Fitting a nanobody to a Sphingobium ABM domain protein

The surface covered by this nanobody, on an ABM domain-containing protein from Sphingobium, combines a helical stretch with neighbouring strands and mixes hydrophobic side chains with charged ones. Every structure and outcome here comes from a computer model, so the effects are plausible predictions that no experiment has checked.

Target sequence: MSALSGRRIAGDHFVIYVRFTLNPGMREAYLALVKPVLEGIASDPLCKTTIVHTDDENPDDIVLYEIWEGTRERFMREETVKPYRADYARTLPSLLAKPAEAHWLRPTAEWYSAMLPTDGPA

Starting nanobody: QVQLVETGGGLVQPGGSLRLSCTASGFTSSYSAMTWYRQAPGKQRELVAVILVVLGLTNYTDSVRGRFTISRDNTKNMVYLQMNSLKPEDTAVYYCNVGGSDSWGQGTQVTVSS

This is the structural model for those sequences.
């Protein structure tokens, strides 16, 4: 498939979207709390990408966008019980001002820039 | 130490509804997920539903999808299983569990019969 068609549907991946609204001033505490989880999943080949966002208009919000290979069932059975998540699961509720907003998403199409460099930096 | 108590079982006619409850005491926040399992006579224990504790995301075995709903009351450390459109094949002892724990409750019997 040529790069000009540019559109692909990722059939064996799922996305976890989550928005946390933290109690005021808790951003640094959250980042410290999540760091061991991010380090743990970085060695997991099924975690394709995890992006941690701040929200410029909502300074107490954190948004995670996670792309995983495989099934929701495997994730919930195997990943959620990893030891490096234990402190996170125990402590995170105390940092939240309201319940997390979370969704299972399914990628249906994606586009990539056709102008990617083919040589190193100029 | 986590302790689990299941309640809400009973005898119901096909098409009926029941709401099961799981009360967890001890270290429930140290687990990422809470699950409902069931075991029918002569069968192995099977997973029915799971909820991620903080995120609230859920998943279900195919035979109950659309009929059962798992939920959690964050303020009370309680997890529920709302069972609608019950069928005779749902007859079983239902257990809750926290992910990664060897702790099990006594279970609650659900019997669906006309």
């Amino acid at each position: 498939m040529s790069a000009l068609s540019g559109r692909r549907i990722a059939g064996d991946h799922f996305v976890i979207y989550v928005r946390f609204t933290l109690n005021p001033g808790m951003r640094e505490a959250y980042l410290a709390l999540v760091k061991p989880v991010l380090e743990g999943i970085a060695s997991d080949p099924l975690c394709k990408t995890t992006i941690v966002h701040t929200d410029d208009e909502n300074p107490d919000d954190i948004v995670l966008y996670e792309i995983w290979e495989g099934t929701r069932e495997r994730f919930m059975r195997e990943e959620t019980v990893k030891p490096y998540r234990a402190d996170y699961a125990r402590t995170l509720p105390s940092l939240l001002a309201k319940p997390a907003e979370a969704h299972w998403l399914r990628p249906t199409a994606e586009w990539y820039s056709a102008m990617l460099p083919t040589d190193g930096p100029a | 130490q986590v302790q689990l108590v299941e309640t809400g079982g009973g005898l119901v006619q096909p098409g009926g509804s029941l709401r099961l409850s799981c009360t967890a005491s001890g270290f429930t926040s140290s687990y990422s997920a809470m699950t409902w399992y069931r075991q029918a006579p002569g069968k192995q224990r099977e997973l029915v539903a799971v909820i991620l504790v903080v995120l609230g995301l859920t998943n279900y075995t195919d035979s109950v999808r659309g009929r059962f709903t798992i939920s959690r009351d964050n303020t009370k450390n309680m997890v529920y299983l709302q069972m609608n459109s019950l069928k005779p094949e749902d007859t079983a002892v239902y257990y809750c569990n926290v992910g990664g724990s060897d702790s099990w409750g006594q279970g609650t019997q659900v019997t669906v019969s006309s």

Residues are numbered sequentially along each chain, without an antibody numbering scheme. All edits are in the binder, and each variant is compared with the reference, the best design so far, beginning with the starting nanobody.

In the binder's CDR2 loop, N59 rests against the target's M76, while G99 in CDR3 has no lasting contact. Are N59L and G99E together likely to harm binding? No, they are likely beneficial, and both carry forward. L59 reaches target R72, E73 and M76, and E99 grazes M76, R77 and V81. Leucine may cover the methionine better, and glutamate may complement the arginine, but their contributions cannot be separated.

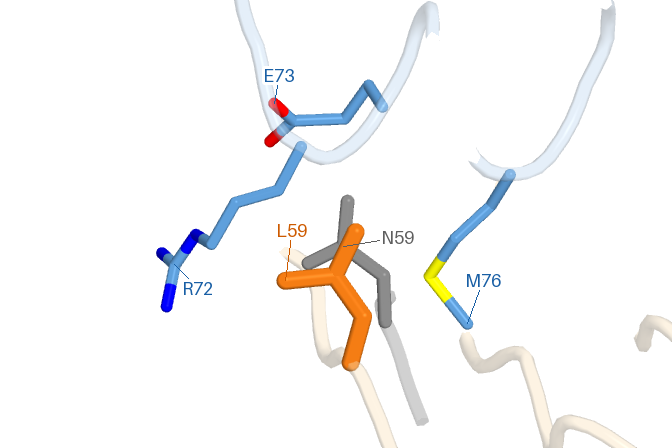
N59L beside target R72, E73 and M76, with the old side chain gray, the new one orange and target residues blue. Throughout, dashed lines are the polar contacts of just the one model drawn; a bond that most other predictions lack is treated as absent in the text.

Binder L57, also in CDR2, lies on the target's strand residues A102, H103 and W104, and L59 on R72, E73 and M76. True or false: a variant with L57N and L59F would outperform the reference. False, it is predicted to bind far worse, and the model cannot place it reliably. Polar asparagine may be a poor substitute for leucine beside the tryptophan, though neither edit is tested alone.

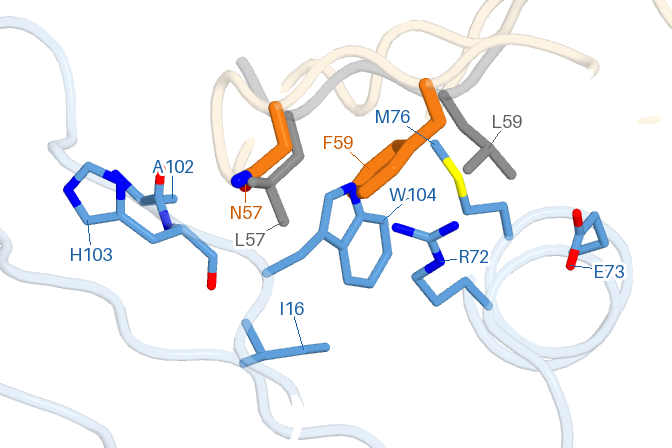
L59F and L57N laid onto the earlier pose, with target R72, E73, M76, A102, H103 and W104.

Binder S30, in CDR1, brushes target A86, A89 and R90, and V54, in CDR2, sits against L92 and P93. Do S30Y and V54L do anything to predicted binding? Not really, the pair is about neutral, and the reference stands. Y30 finds no regular partner, and L54 meets the same residues as valine did, so the added bulk seems to buy nothing.

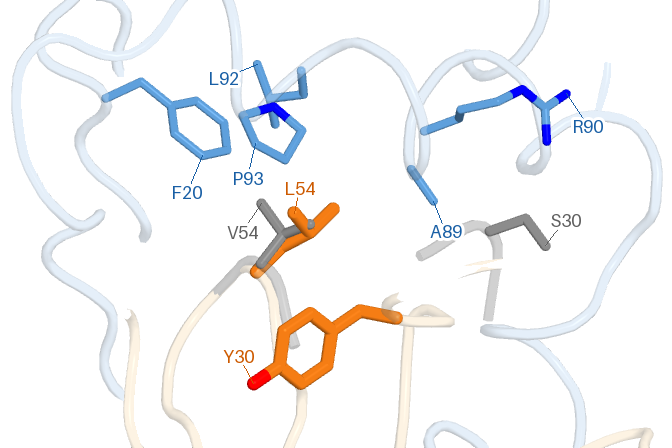
V54L and S30Y near target F20, A89, R90, L92 and P93.

In CDR2, L52 leans on the target's helical M76 and T80, and L55 on its strand residues V18 and F20. Are L52F and L55V likely to be harmful? Yes, very much so, and no dependable bound arrangement emerges. A rigid ring could crowd the helix, or the shorter valine could fall short of the strand.

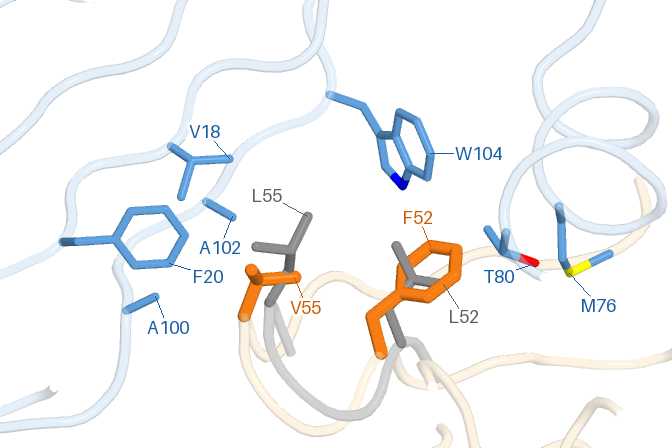
L55V and L52F among target V18, F20, M76, T80 and W104.

Binder S29, in CDR1, skims target A89 and R90, while L52 contacts M76 and T80. True or false: S29N with L52Y would beat the reference. False, the predicted binding is far poorer, with the nanobody's placement uncertain. A second aromatic at position 52 fares badly, suggesting that a ring fits poorly there, although each came with another edit.

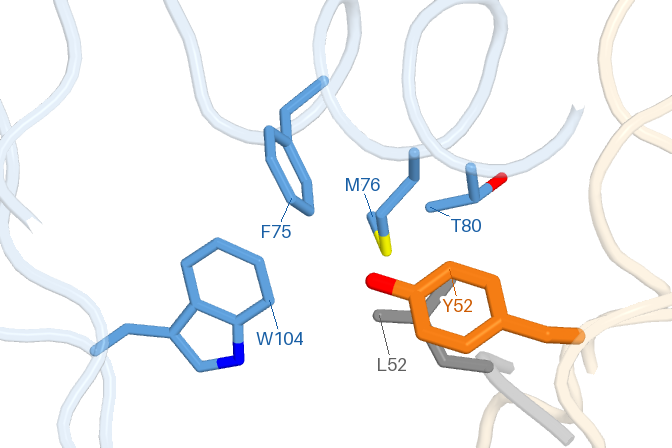
L52Y beside target F75, M76, T80 and W104.

Binder L57 covers target A102, H103 and W104, and its neighbour T58 makes a backbone hydrogen bond to W104. Do L57M and T58I change predicted binding at all? Yes, they weaken it greatly, leaving no trustworthy model of the complex. Both new residues are hydrophobic, so greasiness alone appears insufficient. Leucine's branched shape may matter, or isoleucine may disturb the hydrogen-bonded backbone.

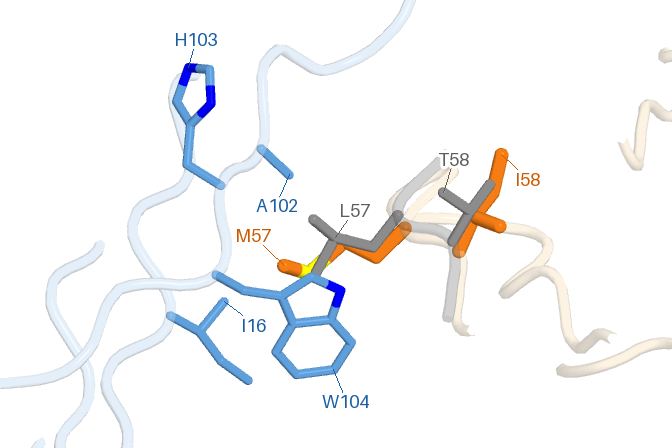
L57M and T58I next to target I16, A102, H103 and W104.

Binder L59 touches target R72, E73 and M76. Is L59K, on its own, likely to harm binding? Yes, severely, and the model no longer settles on a convincing complex. Lysine might seem a good partner for E73, but it probably puts a charge against the nonpolar M76 and close to the positive R72.

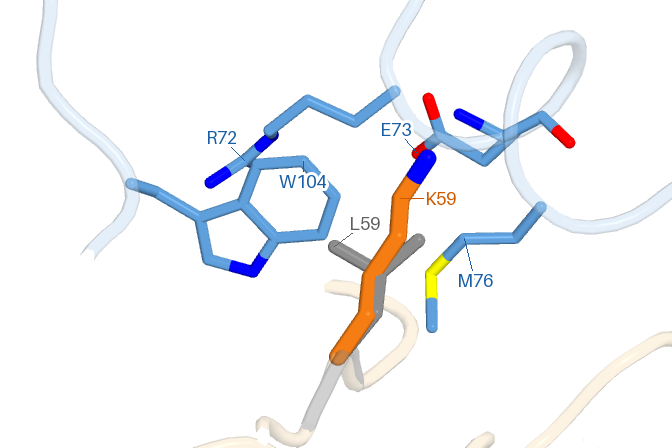
L59K laid onto the earlier pose, with target R72, E73, M76 and W104.

Binder L55 nestles against target V18 and F20. True or false: L55F would outperform the reference in binding. False, it is expected to underperform, and its position on the target is unclear. Phenylalanine is hydrophobic too, so its greater size or flat shape is the likely problem.

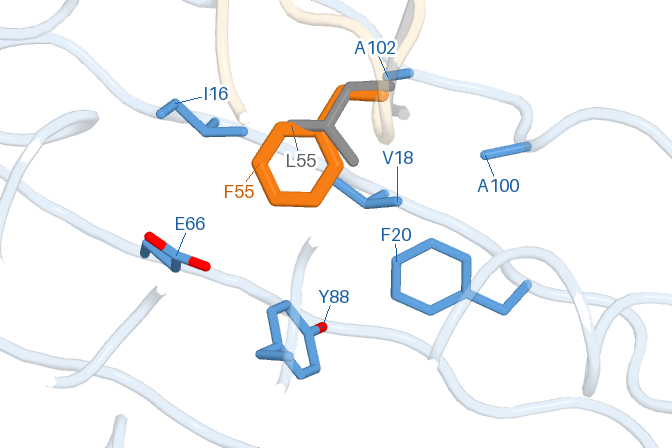
L55F among target I16, V18, F20, E66, Y88, A100 and A102.

Binder S32, in CDR1, touches target T80 and hydrogen bonds to its backbone, while L52 meets M76 and T80. Do S32L and L52M affect predicted binding? Yes, they strengthen it, and this variant becomes the reference. L32 gives up the hydrogen bond and has no consistent contact in this model, while M52 lies against target F75 and M76. Flexible methionine may fit where rings could not, though the gain belongs to the pair.

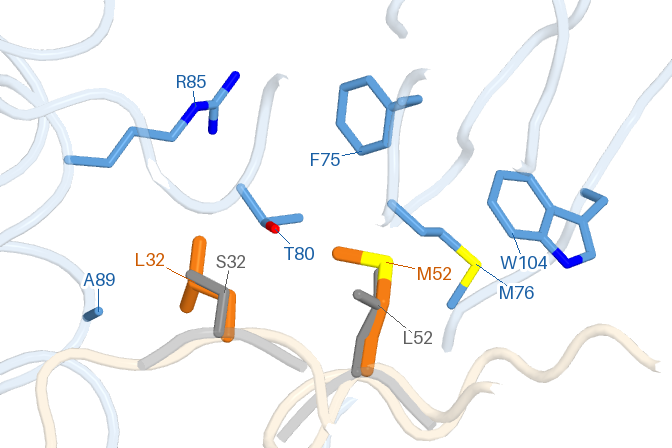
L52M and S32L beside target F75, M76, T80, R85 and A89.

Binder L55 contacts target V18 and F20, and L57 contacts A102, H103 and W104. Are L55Y and L57S likely to hurt binding? Yes, the predicted loss is large, and the model finds no reliable way to seat the nanobody. Both leucines facing the strands are gone, and plausibly tyrosine is too bulky while serine is too small and polar.

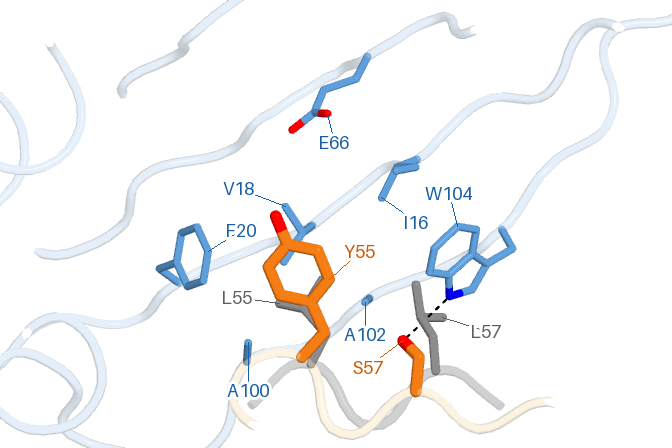
L55Y and L57S with target V18, F20, A102 and W104.

In the current reference, binder L32 has no stable partner, and E99 forms a salt bridge with target R77. True or false: L32A with E99G would bind better. False, the variant is predicted to underperform. A32 touches target T80 and binder V54 picks up L92, but G99 only grazes V81. Losing the salt bridge could explain the decline, as could shortening the side chain at position 32.

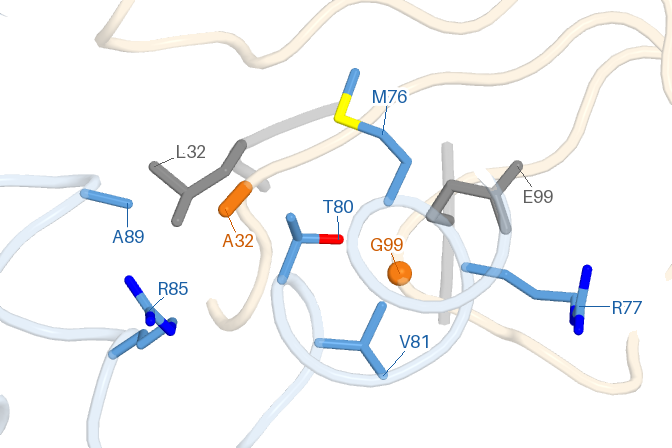
E99G and L32A near target M76, R77, T80, V81, R85 and A89.

Binder S30 lightly touches target A89, and L59 rests on R72, E73 and M76. Do S30G and L59F do anything to predicted binding? Yes, they strengthen it, and both join the reference. G30 skims target A89 and R90, F59 lies on E73 and M76, and binder V54 gains contact with L92. The ring may cover the methionine well, or glycine may let CDR1 relax. Phenylalanine is acceptable here, which casts suspicion on L57N in the earlier pairing.

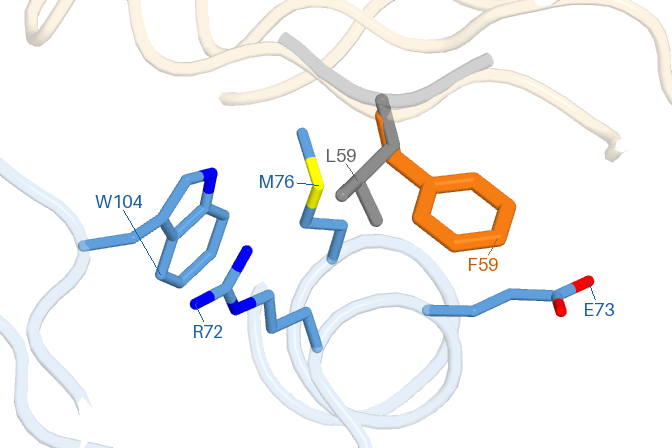
L59F beside target R72, E73, M76 and W104.

In CDR2, I51 makes only glancing contact with target M76, and L55 sits on V18 and F20. Are I51F and L55W likely to be harmful? Yes, the variant is predicted to be far worse. W55 spreads across target I16, V18, F20 and Y88, and F59 gains R72, but F51 has no lasting contact and M52 loses F75. Extra bulk may shift the loop, so touching more of the target need not mean fitting it better.

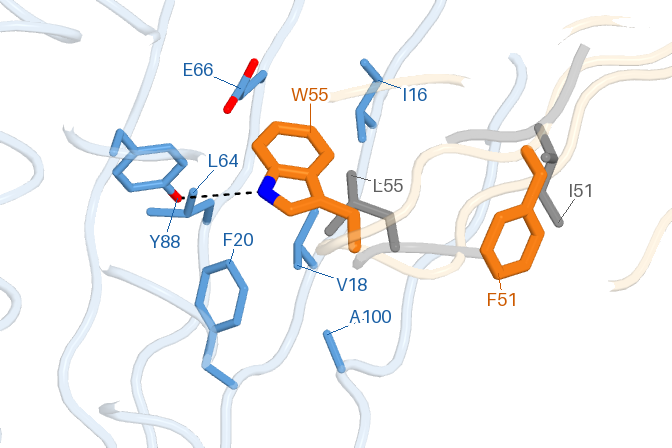
L55W and I51F with target I16, V18, F20 and Y88.

Binder L32 now lies against target T80, R85 and A89, and L57 remains on A102, H103 and W104. True or false: L32E with L57K would outperform the reference. False, it is expected to fall far behind, with no credible docking position. Although glutamate could in principle pair with R85, both edits put charges where leucines lay against the target, which is probably costly.

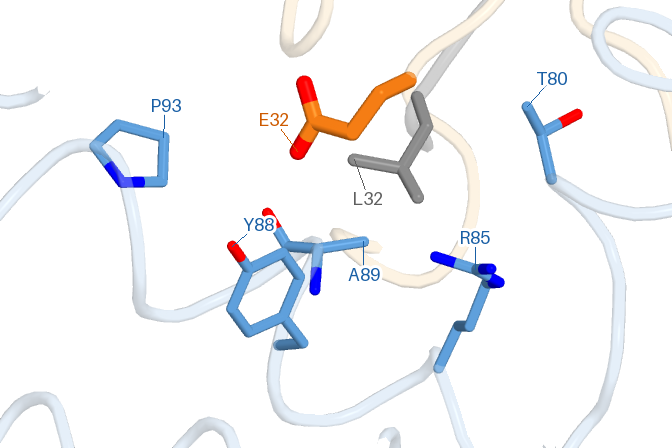
L32E laid onto the earlier pose, with target T80, R85, Y88, A89 and P93.

With binder L32 spanning target T80, R85 and A89, does L32A alone make any difference to predicted binding? Yes, it weakens it. Alanine keeps only T80, suggesting that leucine's reach along the helical surface is useful. It also means the earlier loss with L32A and E99G cannot simply be blamed on the missing salt bridge.

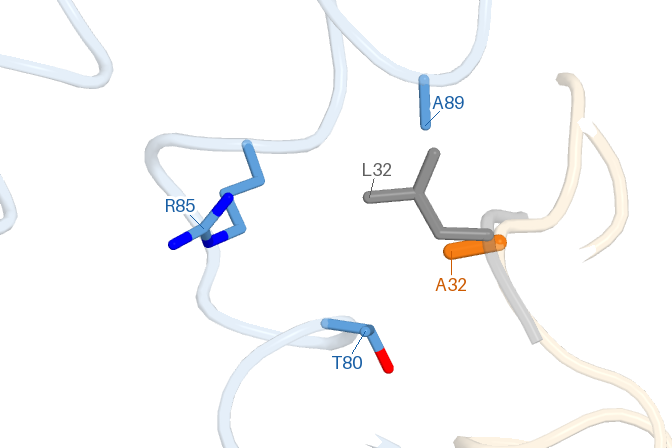
L32A next to target T80, R85 and A89.

Binder V50, in CDR2, touches target M76. Is V50I likely to harm binding? No, it is likely beneficial, and the variant becomes the reference. I50 keeps M76 and also reaches R77. Its extra carbon probably fills a little space beside the arginine's nonpolar stem while preserving valine's branching.

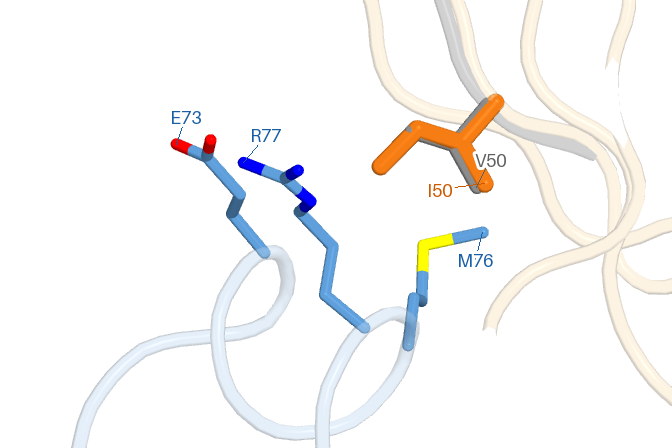
V50I beside target E73, M76 and R77.

Binder G30 grazes target A89 and R90, and F59 lies on E73 and M76. True or false: G30K with F59I would bind better than the reference. False, it is predicted to bind worse. K30 only brushes target A86, A89 and R90. I59 touches R72, E73, M76 and W104, while the binder's framework residue L47 loses R77. Lysine near R90 may be unfavorable, or isoleucine may seat the nanobody differently, but the contacts do not settle which.

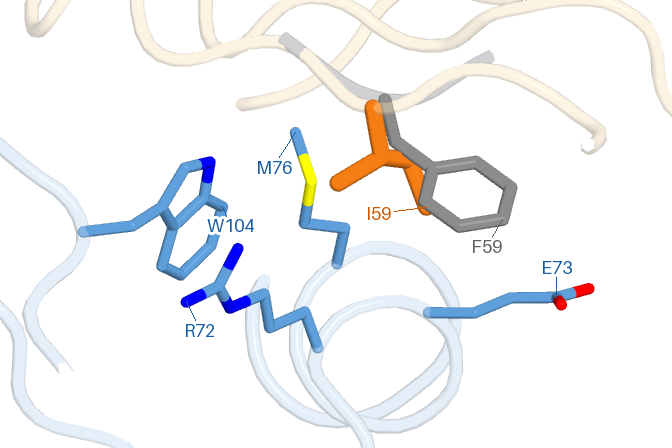
F59I with target R72, E73, M76 and W104.

The best design overall is the V50I variant, which carries S30G, S32L, V50I, L52M, N59F and G99E relative to the start. It is predicted to bind far better than the starting nanobody, and the model is confident in its interface.

Final nanobody: QVQLVETGGGLVQPGGSLRLSCTASGFTSGYLAMTWYRQAPGKQRELVAIIMVVLGLTFYTDSVRGRFTISRDNTKNMVYLQMNSLKPEDTAVYYCNVEGSDSWGQGTQVTVSS

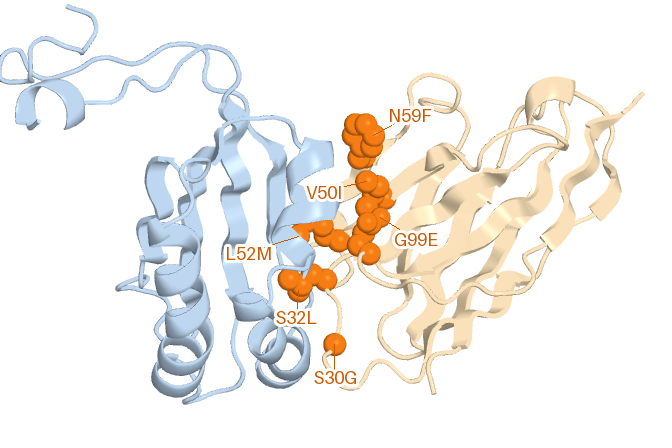
The whole final complex, with the target pale blue, the binder pale orange and side chains that differ from the start as orange spheres.

The predictions favor a binder whose CDR2 carries the interface with closely fitted hydrophobic side chains. On the target's strands, that means leucine at binder position 55 against V18 and F20, leucine at 57 against A102, H103 and W104, and T58 keeping its backbone hydrogen bond to W104. Around the target's helical M76, they favor isoleucine at 50, flexible methionine at 52 and phenylalanine at 59. Leucine at 32 covers target T80, R85 and A89, valine at 54 suffices for L92, and glutamate at 99 pairs with R77, though that bridge's own worth is untested.

The predictions argue against lysine at 59, alanine at 32 and phenylalanine at 55, each tried alone. Paired edits also caution against rings at 52, other replacements of the leucines at 55 and 57, and a charge at 32, while long side chains at 30 show no benefit. In these models, matching the shape of each hydrophobic patch matters more than adding bulk.